# Mutating a minibinder against an SRPBCC family protein

The target is an SRPBCC family protein from Bacteroidota, or possibly one domain of it.

Target sequence: MIKLQSRTGTVSSPPQNVYSFLSDFRNFTHLVPSEMLTDWKAETDSCSFRLSNLGMAGLRMVEREPFRLIKITGEGPHALAFFLWIQMKEAEPDATHIRLTLHADVPFLFSSMASGPLQNFLDMLLDKIVDFYSQQ

Its site combines a largely hydrophobic helical stretch with neighbouring loops, and our binder is an 86-residue miniprotein.

Starting binder: SEAARRRAAMRRLRELGFSEADARELYERYGDFDFDDYDYKEVYERIRKGIKDENMRRVFDFLYNLIMDLEDDDDAKDFLRGLLRR

A model of the two together, with the target as the first chain:
Amino acid sequence: MIKLQSRTGTVSSPPQNVYSFLSDFRNFTHLVPSEMLTDWKAETDSCSFRLSNLGMAGLRMVEREPFRLIKITGEGPHALAFFLWIQMKEAEPDATHIRLTLHADVPFLFSSMASGPLQNFLDMLLDKIVDFYSQQ
Amino acid sequence: SEAARRRAAMRRLRELGFSEADARELYERYGDFDFDDYDYKEVYERIRKGIKDENMRRVFDFLYNLIMDLEDDDDAKDFLRGLLRR
């Protein structure tokens, strides 16, 4: 089991607004690099897309704690079991701290080799969220 | 040391299901390869085909291809390098 956390980012939007935006996969089109993902289709609680090498993949929101937490898991055949948490905490009345946590069911043999790339990906996702809000 | 790296690589390949002979051949051919040019995709294919445990092969394929899709070639090379050198 790999367990990773992103850096903590801060955005100038209150937790209520950040949560409302991030709790709907239809809004993720603003966060997803189009060159990495094609055939994006989304509903509030789920999405599907195509990765060039892995093929079709999907995500589903499986738990929500308003203004604080969104829990996401993977969908589809052959998907590695994982959970991704988006954690939010009030920094100031109009600012939110955001951190991502990933737990992935990776055999121990692969853990040291996979941790670096997965950490980089997790921090990139956080960077995308922070960058989106910096343009508002 | 090189001897320690070789022993660790042999152990990892045997855990994946390679025979001792196949693990030795793979390490001798690719244990010190340079990633700049060309053959990391061939290395990926040869490793994948030699993994006998279906679950381990599936996880190996998933991780390699995820890294290729979401990161870049250099990170995928480092993933393969970690199996053969560490």
């Amino acid at each position: 089991m790999i367990k990773l956390q992103s850096r903590t980012g801060t955005v100038s939007s209150p937790p209520q607004n950040v949560y409302s935006f991030l709790s709907d996969f239809r809004n993720f089109t603003h966060l997803v690099p189009s060159e990495m993902l094609t055939d994006w289709k989304a509903e509030t609680d789920s999405c599907s897309f195509r990765l060039s090498n892995l093929g079709m993949a999907g995500l589903r929101m499986v738990e929500r704690e308003p203004f604080r937490l969104i829990k996401i898991t993977g969908e589809g055949p052959h998907a590695l079991a994982f959970f991704l948490w988006i954690q939010m905490k009030e920094a100031e009345p109009d600012a939110t701290h955001i951190r991502l946590t990933l737990h992935a069911d990776v055999p121990f043999l692969f853990s040291s080799m996979a941790s670096g790339p997965l950490q980089n990906f997790l921090d990139m996702l956080l960077d995308k969220i922070v960058d989106f809000y910096s343009q508002q | 040391s090189e001897a320690a790296r070789r022993r660790a690589a042999m152990r990892r390949l045997r855990e994946l299901g390679f025979s001792e002979a196949d693990a030795r051949e793979l390490y001798e051919r690719y244990g010190d390869f340079d990633f700049d040019d060309y053959d990391y995709k061939e290395v990926y294919e040869r490793i994948r085909k030699g993994i006998k445990d279906e679950n381990m092969r599936r996880v190996f394929d998933f991780l390699y291809n995820l890294i290729m899709d979401l990161e870049d070639d250099d990170d995928a090379k480092d993933f393969l390098r970690g199996l053969l050198r560490r």

The binder's fourth helix lies across the site, from the target's L51–L54 loop to its F110, P117 and F121. The first helix meets the target's L109 and F110, and the fifth meets its M113.

All structures here are computed, and every effect on binding is a prediction model's judgement of the interface, not a measurement. Each mutant is built on and compared with the incumbent, the best design so far. Mutations always refer to the binder.

## R12L, L16D and L70I

In the model, do R12L, L16D and L70I tighten or loosen the complex? They loosen it greatly, leaving no reliable pose. The incumbent's R12 and L16 rest on the target's L109, L16 also on its F110, and L70 on its M36 and F121. Aspartate probably suits that greasy patch poorly, though no mutation is isolated.

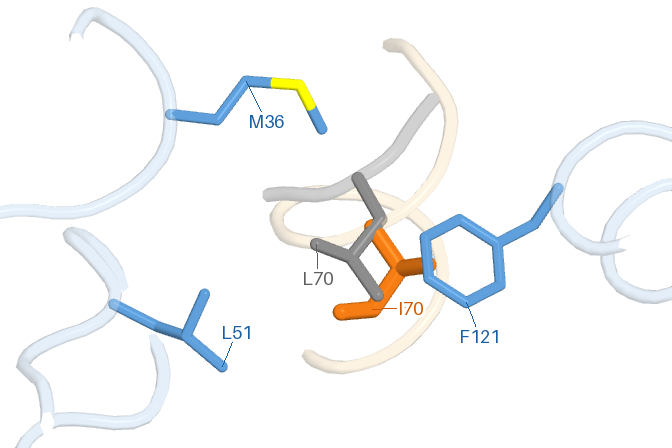
L70I overlaid on the incumbent's pose, with the old side chain gray, the new one orange and target M36, L51 and F121 blue. Here and below, any dashes link polar atoms that lie close in one sampled model; the text goes by what most predictions agree on, which may be fewer bonds.

## L63A and L70K

Is predicted binding preserved, improved or reduced following L63A and L70K? Sharply reduced, and the model cannot place the binder with confidence. Both leucines sit on hydrophobic target residues, L63 on F110 and A114, L70 on M36 and F121. Alanine may leave a cavity, while lysine may bury a charge.

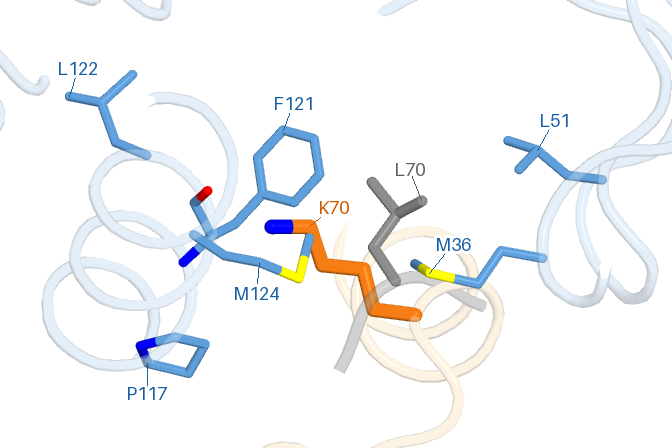
L70K overlaid on the incumbent's pose near target M36, P117 and F121.

## E15Q, L63R and F79L

How do E15Q, L63R and F79L affect the computed favourability of binding? It goes far down, with no dependable pose. The incumbent's E15 only grazes the target's L109, and F79 leans on its M113. The likelier problem is a charged arginine where L63 meets the target's F110 and A114.

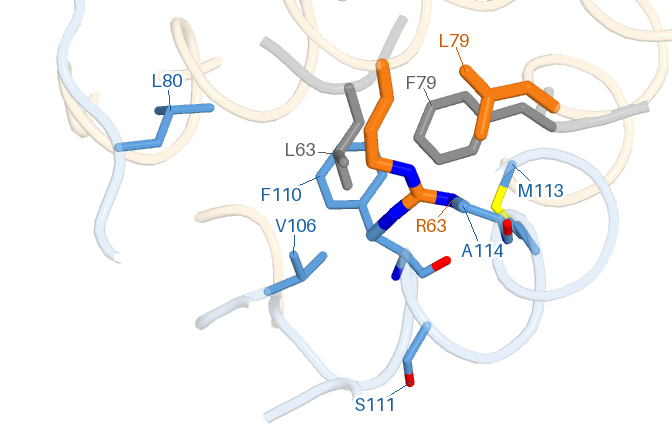
L63R and F79L near target F110, M113 and A114.

## N65L and D75W

Do N65L and D75W reduce predicted affinity? Yes, it seems to decrease. Position 65, on the fourth helix, keeps the target's L54 but trades its N53 for M36 and S52. On the fifth helix, W75 only brushes the target's N120, much as aspartate does. The added hydrophobicity buys nothing overall, and the contacts do not explain the decline.

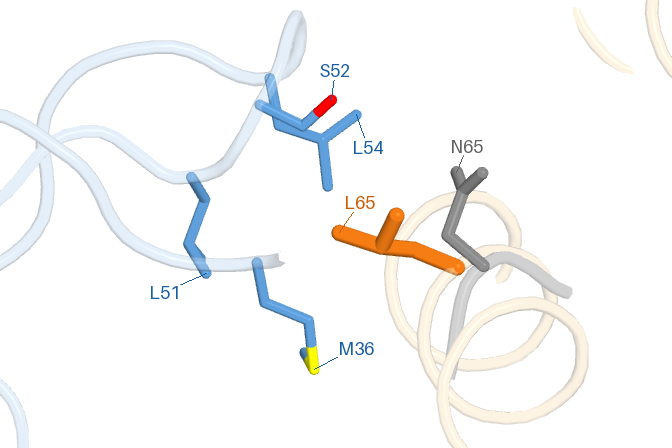
N65L near target M36, S52 and L54, with the old binder overlaid on the new pose.

## N65R and L83A

Do N65R and L83A improve complementarity at the interface? No, predicted binding worsens severely, and no trustworthy pose emerges. Arginine may be too long for N65's place against the target's N53 and L54, while alanine removes most of the side chain that covers its M113.

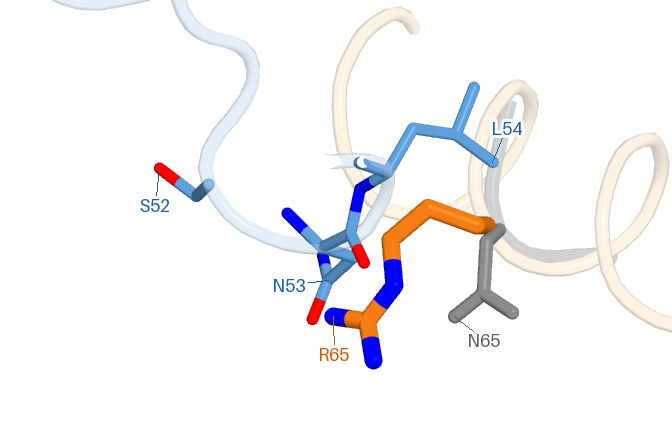
N65R overlaid on the incumbent's pose beside target S52, N53 and L54.

## E15K and D69S

Would E15K and D69S be a step backward? No, the prediction is more like standing still. Position 15 skims the target's L109 with either charge. D69 hydrogen-bonds to the target's backbone from S52 to L54 and to the N53 side chain, whereas serine keeps only the S52 bond. The binder's N65 picks up bonds to that loop, perhaps compensating. The starting design remains the incumbent.

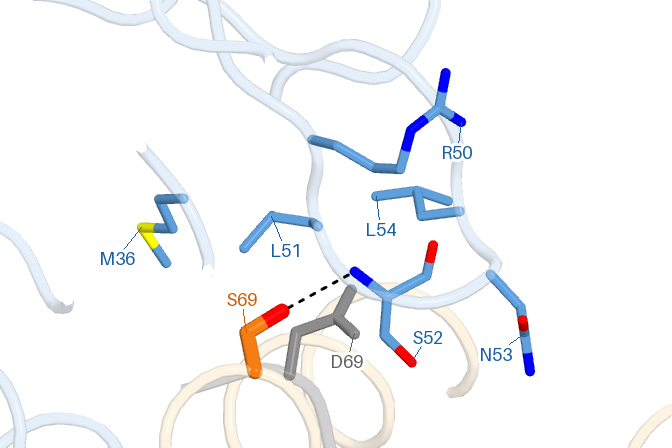
D69S against the target's L51–L54 loop.

## R12Y and F79W

Do R12Y and F79W tighten or loosen the modelled complex? They tighten it. Y12 keeps arginine's contact with the target's L109 and adds a hydrogen bond to its backbone. W79 does likewise at the target's M113 and also reaches its P117. Each ring offers both a broad face and a hydrogen-bond donor, which plausibly suits a greasy surface with accessible backbone. Both mutations enter the incumbent.

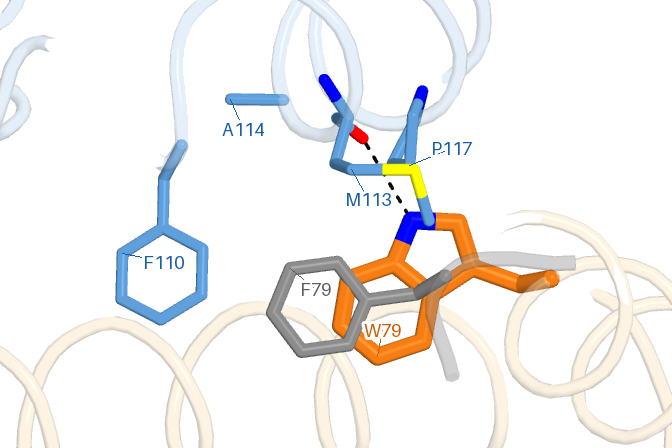
F79W beside target F110, M113, A114 and P117.

## N55R and L83F

Do N55R and L83F preserve, improve or reduce predicted binding? They improve it. N55, on the fourth helix, hardly reaches the target's P107. Arginine lies against that proline, forms a salt bridge with the target's D105 and hydrogen-bonds to its backbone. The larger F83 spans the target's F110 as well as M113. Either could account for the gain, and both are carried forward.

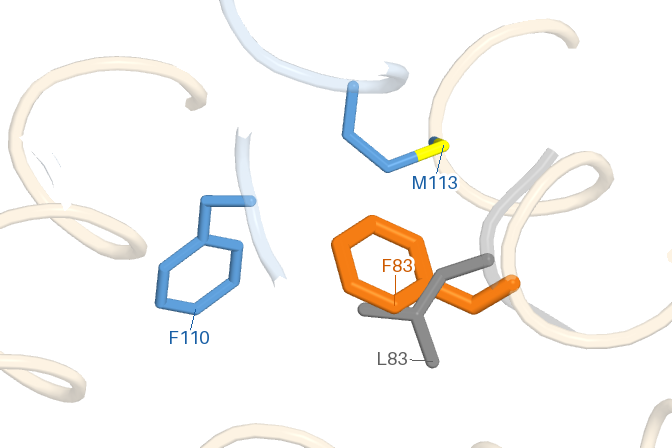
L83F against target F110 and M113.

## Y12D and F62I

What happens to the computed favourability of binding with Y12D and F62I? It drops steeply. D12 still touches the target's L109 but loses the backbone bond, and puts a charge beside a hydrophobic residue. On the fourth helix, I62 keeps phenylalanine's contact with the target's L54 and adds its L80, so position 12 is the more obvious suspect.

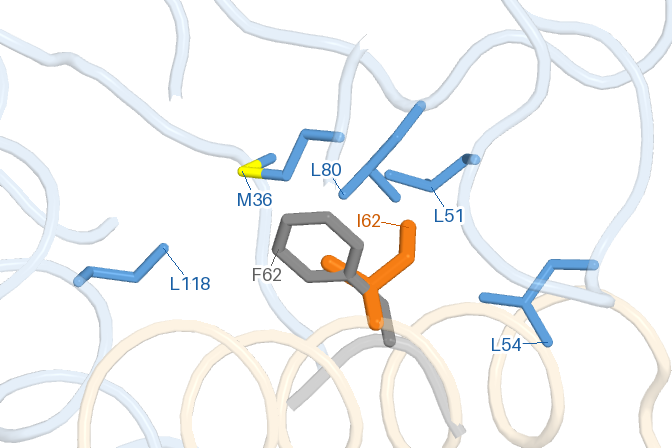
F62I near target L51, L54 and L80.

## R55E and F83Q

Do R55E and F83Q lower predicted affinity? Yes, by a wide margin. Glutamate gives up the salt bridge and backbone bond to the target's D105, which it would be expected to repel. Q83 stays on the target's M113 but loses its F110. Both of the incumbent's newest anchors weaken together, so the blame cannot be divided.

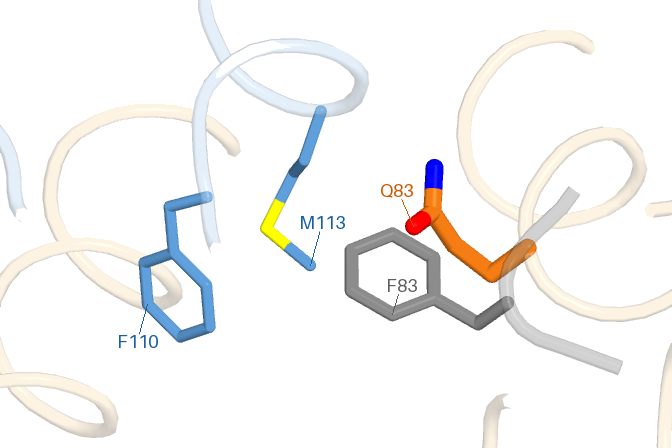
F83Q beside target F110 and M113.

## Y12R and N65D

Do Y12R and N65D make a better fit in the model? No, binding worsens. Where N65 only touches the target's L54, aspartate hydrogen-bonds to its N53 and L54. But R12 holds no lasting contact, forfeiting tyrosine's grip on the target's L109, and the binder's D69 and R86 each lose a hydrogen bond. The new bonds apparently cannot cover those losses.

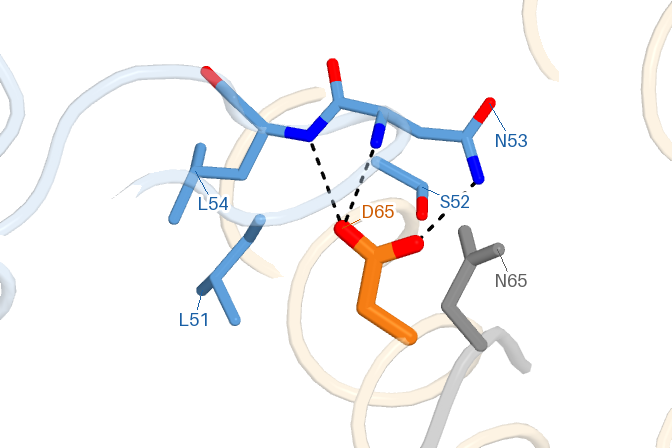
N65D against the target's L51–L54 loop.

## L63W and D69F

Are L63W and D69F a predicted step backward? Yes, a long one. The binder adopts a different pose. L63 sits on the target's A114 and L118, whereas tryptophan leaves A114 and reaches A104 through P107. F69 keeps the target's M36 but cannot hydrogen-bond to its S52. Tryptophan may simply be too bulky for the original arrangement.

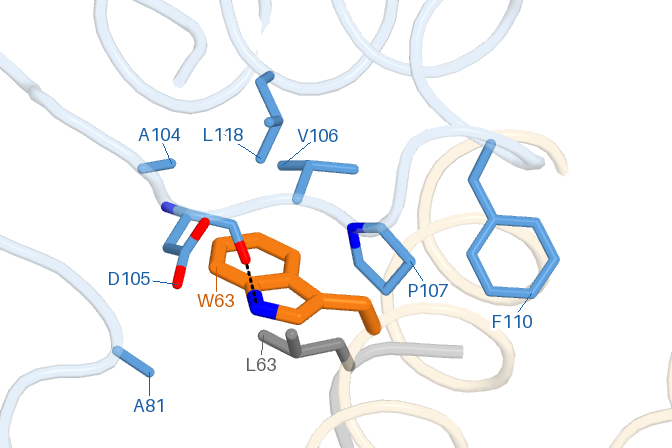
L63W near target A104–P107 and L118, with the old binder overlaid on the new pose.

## I51F and F62A

Does the modelled complex tighten or loosen with I51F and F62A? It loosens. F51, in a binder loop, settles onto the target's F110, which isoleucine only grazes. Alanine, however, all but abandons F62's contact with the target's L54, and the binder's L63 loses the target's L118. The packing lost seems to matter more than the packing gained.

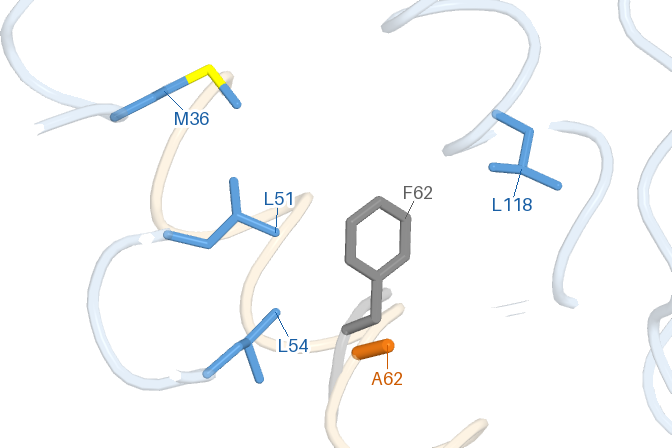
F62A near target L51, L54 and L118.

## Y12A and F62T

Is predicted binding preserved after Y12A and F62T? No, it is reduced. A12 loses the backbone bond and scarcely meets the target's L109, while T62 only brushes its L54 and L80. Both side chains look too short to replace the rings.

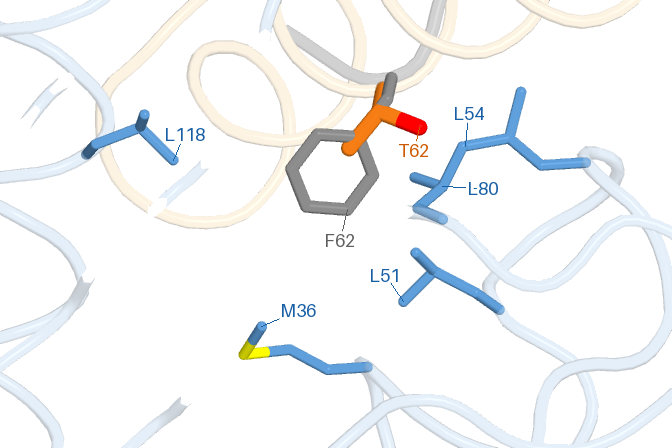
F62T near target L51, L54 and L80.

## E15Q, L63E and E71K

How does the computed favourability of binding respond to E15Q, L63E and E71K? It plunges, and the model finds no convincing pose. In the incumbent, E15 touches the target's L109 and E71 hydrogen-bonds to its N120. L63 nestles against its A114 and L118, where a carboxylate is probably costly to bury, though the other mutations may contribute.

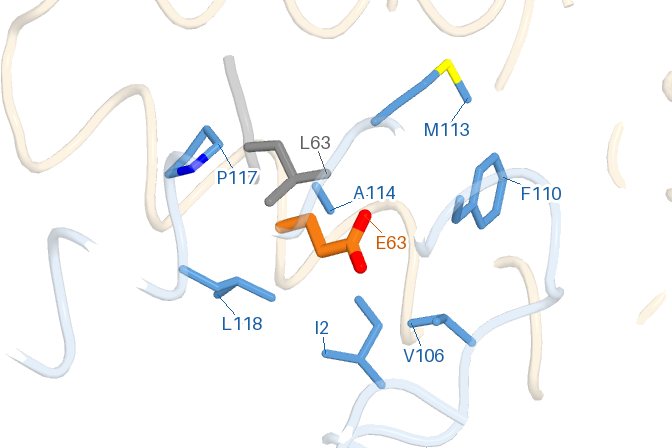
L63E near target F110, A114 and L118.

## D69Y and E71Y

Do D69Y and E71Y reduce predicted affinity? Yes, markedly. Y69 touches the target's P33 and M36 but loses the bond to its S52. Y71 exchanges the bond to the target's N120 for one to its M113 backbone, and rests on its P117. The pose shifts, and the binder's L63 and L70 lose the target's L118 and M124 respectively, suggesting that the rings unseat the fourth helix.

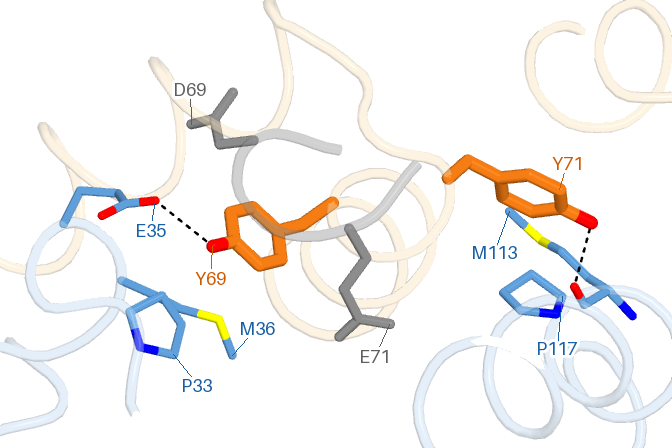
D69Y and E71Y near target P33, M36, M113 and P117, with the old binder overlaid on the new pose.

## V59T, D69Y and E71Y

Do V59T, D69Y and E71Y improve complementarity? No, predicted binding is about level with the incumbent, which stays. Y69 spreads over the target's P33, E35, M36 and M124, while Y71 touches its P117 and keeps the bond to its N120. Only V59T separates this mutant from the previous one, so it accounts for the recovery here. The contacts do not show why, since threonine and valine both meet the target's P107 and F110.

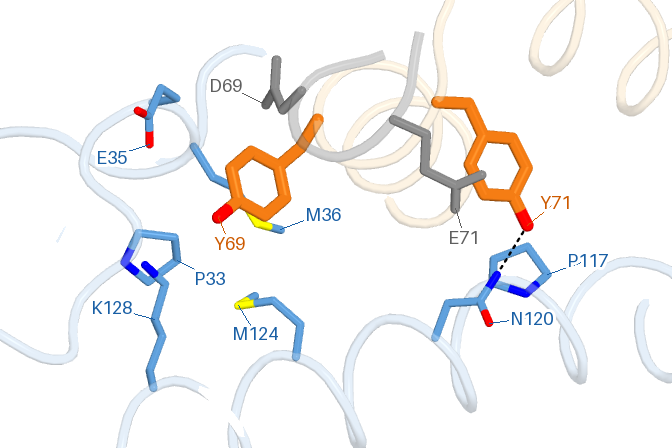
D69Y and E71Y near target P33, E35, M36, P117, N120 and M124.

## F33G, V59T and E71Y

Would F33G, V59T and E71Y set the binder back? No, they are a predicted step forward. Position 33, in a loop, has no lasting target contact before or after, and T59 keeps valine's partners. Y71 now lies against the target's N120 and hydrogen-bonds to the backbone of its P117 and F121, while the retained D69 bonds to its N53 and L54. These polar anchors may explain the gain, though no mutation is isolated. All three are kept.

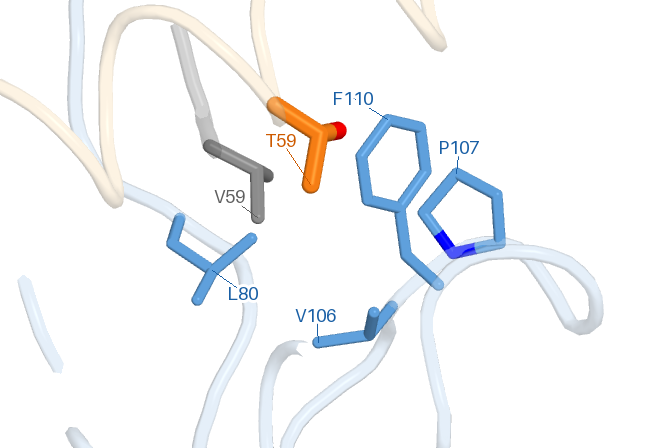
V59T beside target L80, V106, P107 and F110.

## What this target wants

That last mutant is the overall best, carrying R12Y, F33G, N55R, V59T, E71Y, F79W and L83F. Its modelled interface is confident, and its predicted binding is far better than the start's.

Final binder: SEAARRRAAMRYLRELGFSEADARELYERYGDGDFDDYDYKEVYERIRKGIKDERMRRTFDFLYNLIMDLYDDDDAKDWLRGFLRR

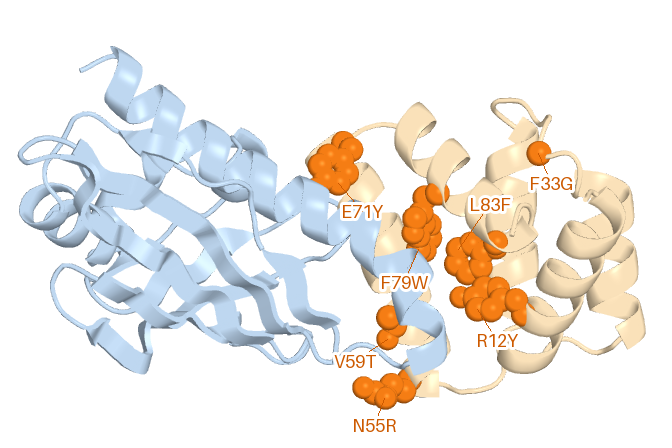
The final complex, with the target pale blue, the binder pale orange and side chains that differ from the start as orange spheres.

The predictions favor a hydrophobic cover over the target's P107, L109, F110, M113 and A114, supplied by the binder's L16, M56, F60, L63 and F83, with threonine fitting at 59. They also favor keeping F62 on the target's L54 and L70 on its F121.

Around that core, they favor aromatics that can hydrogen-bond to the target's backbone: Y12 at L109, W79 at M113 and, depending on its companions, Y71 at P117 and F121. Arginine at binder position 55 complements the target's D105, and small polar residues such as N65 and D69 suit its S52–L54 loop.

Things to avoid include charge at 16, 63 or 70, a much larger or smaller residue at 63, acids at 12 or 55, and trimming the rings at 12, 62 or 83. Aromatics at 69 at best break even. Every mutant changes several positions, so these are predicted trends rather than verdicts on single residues.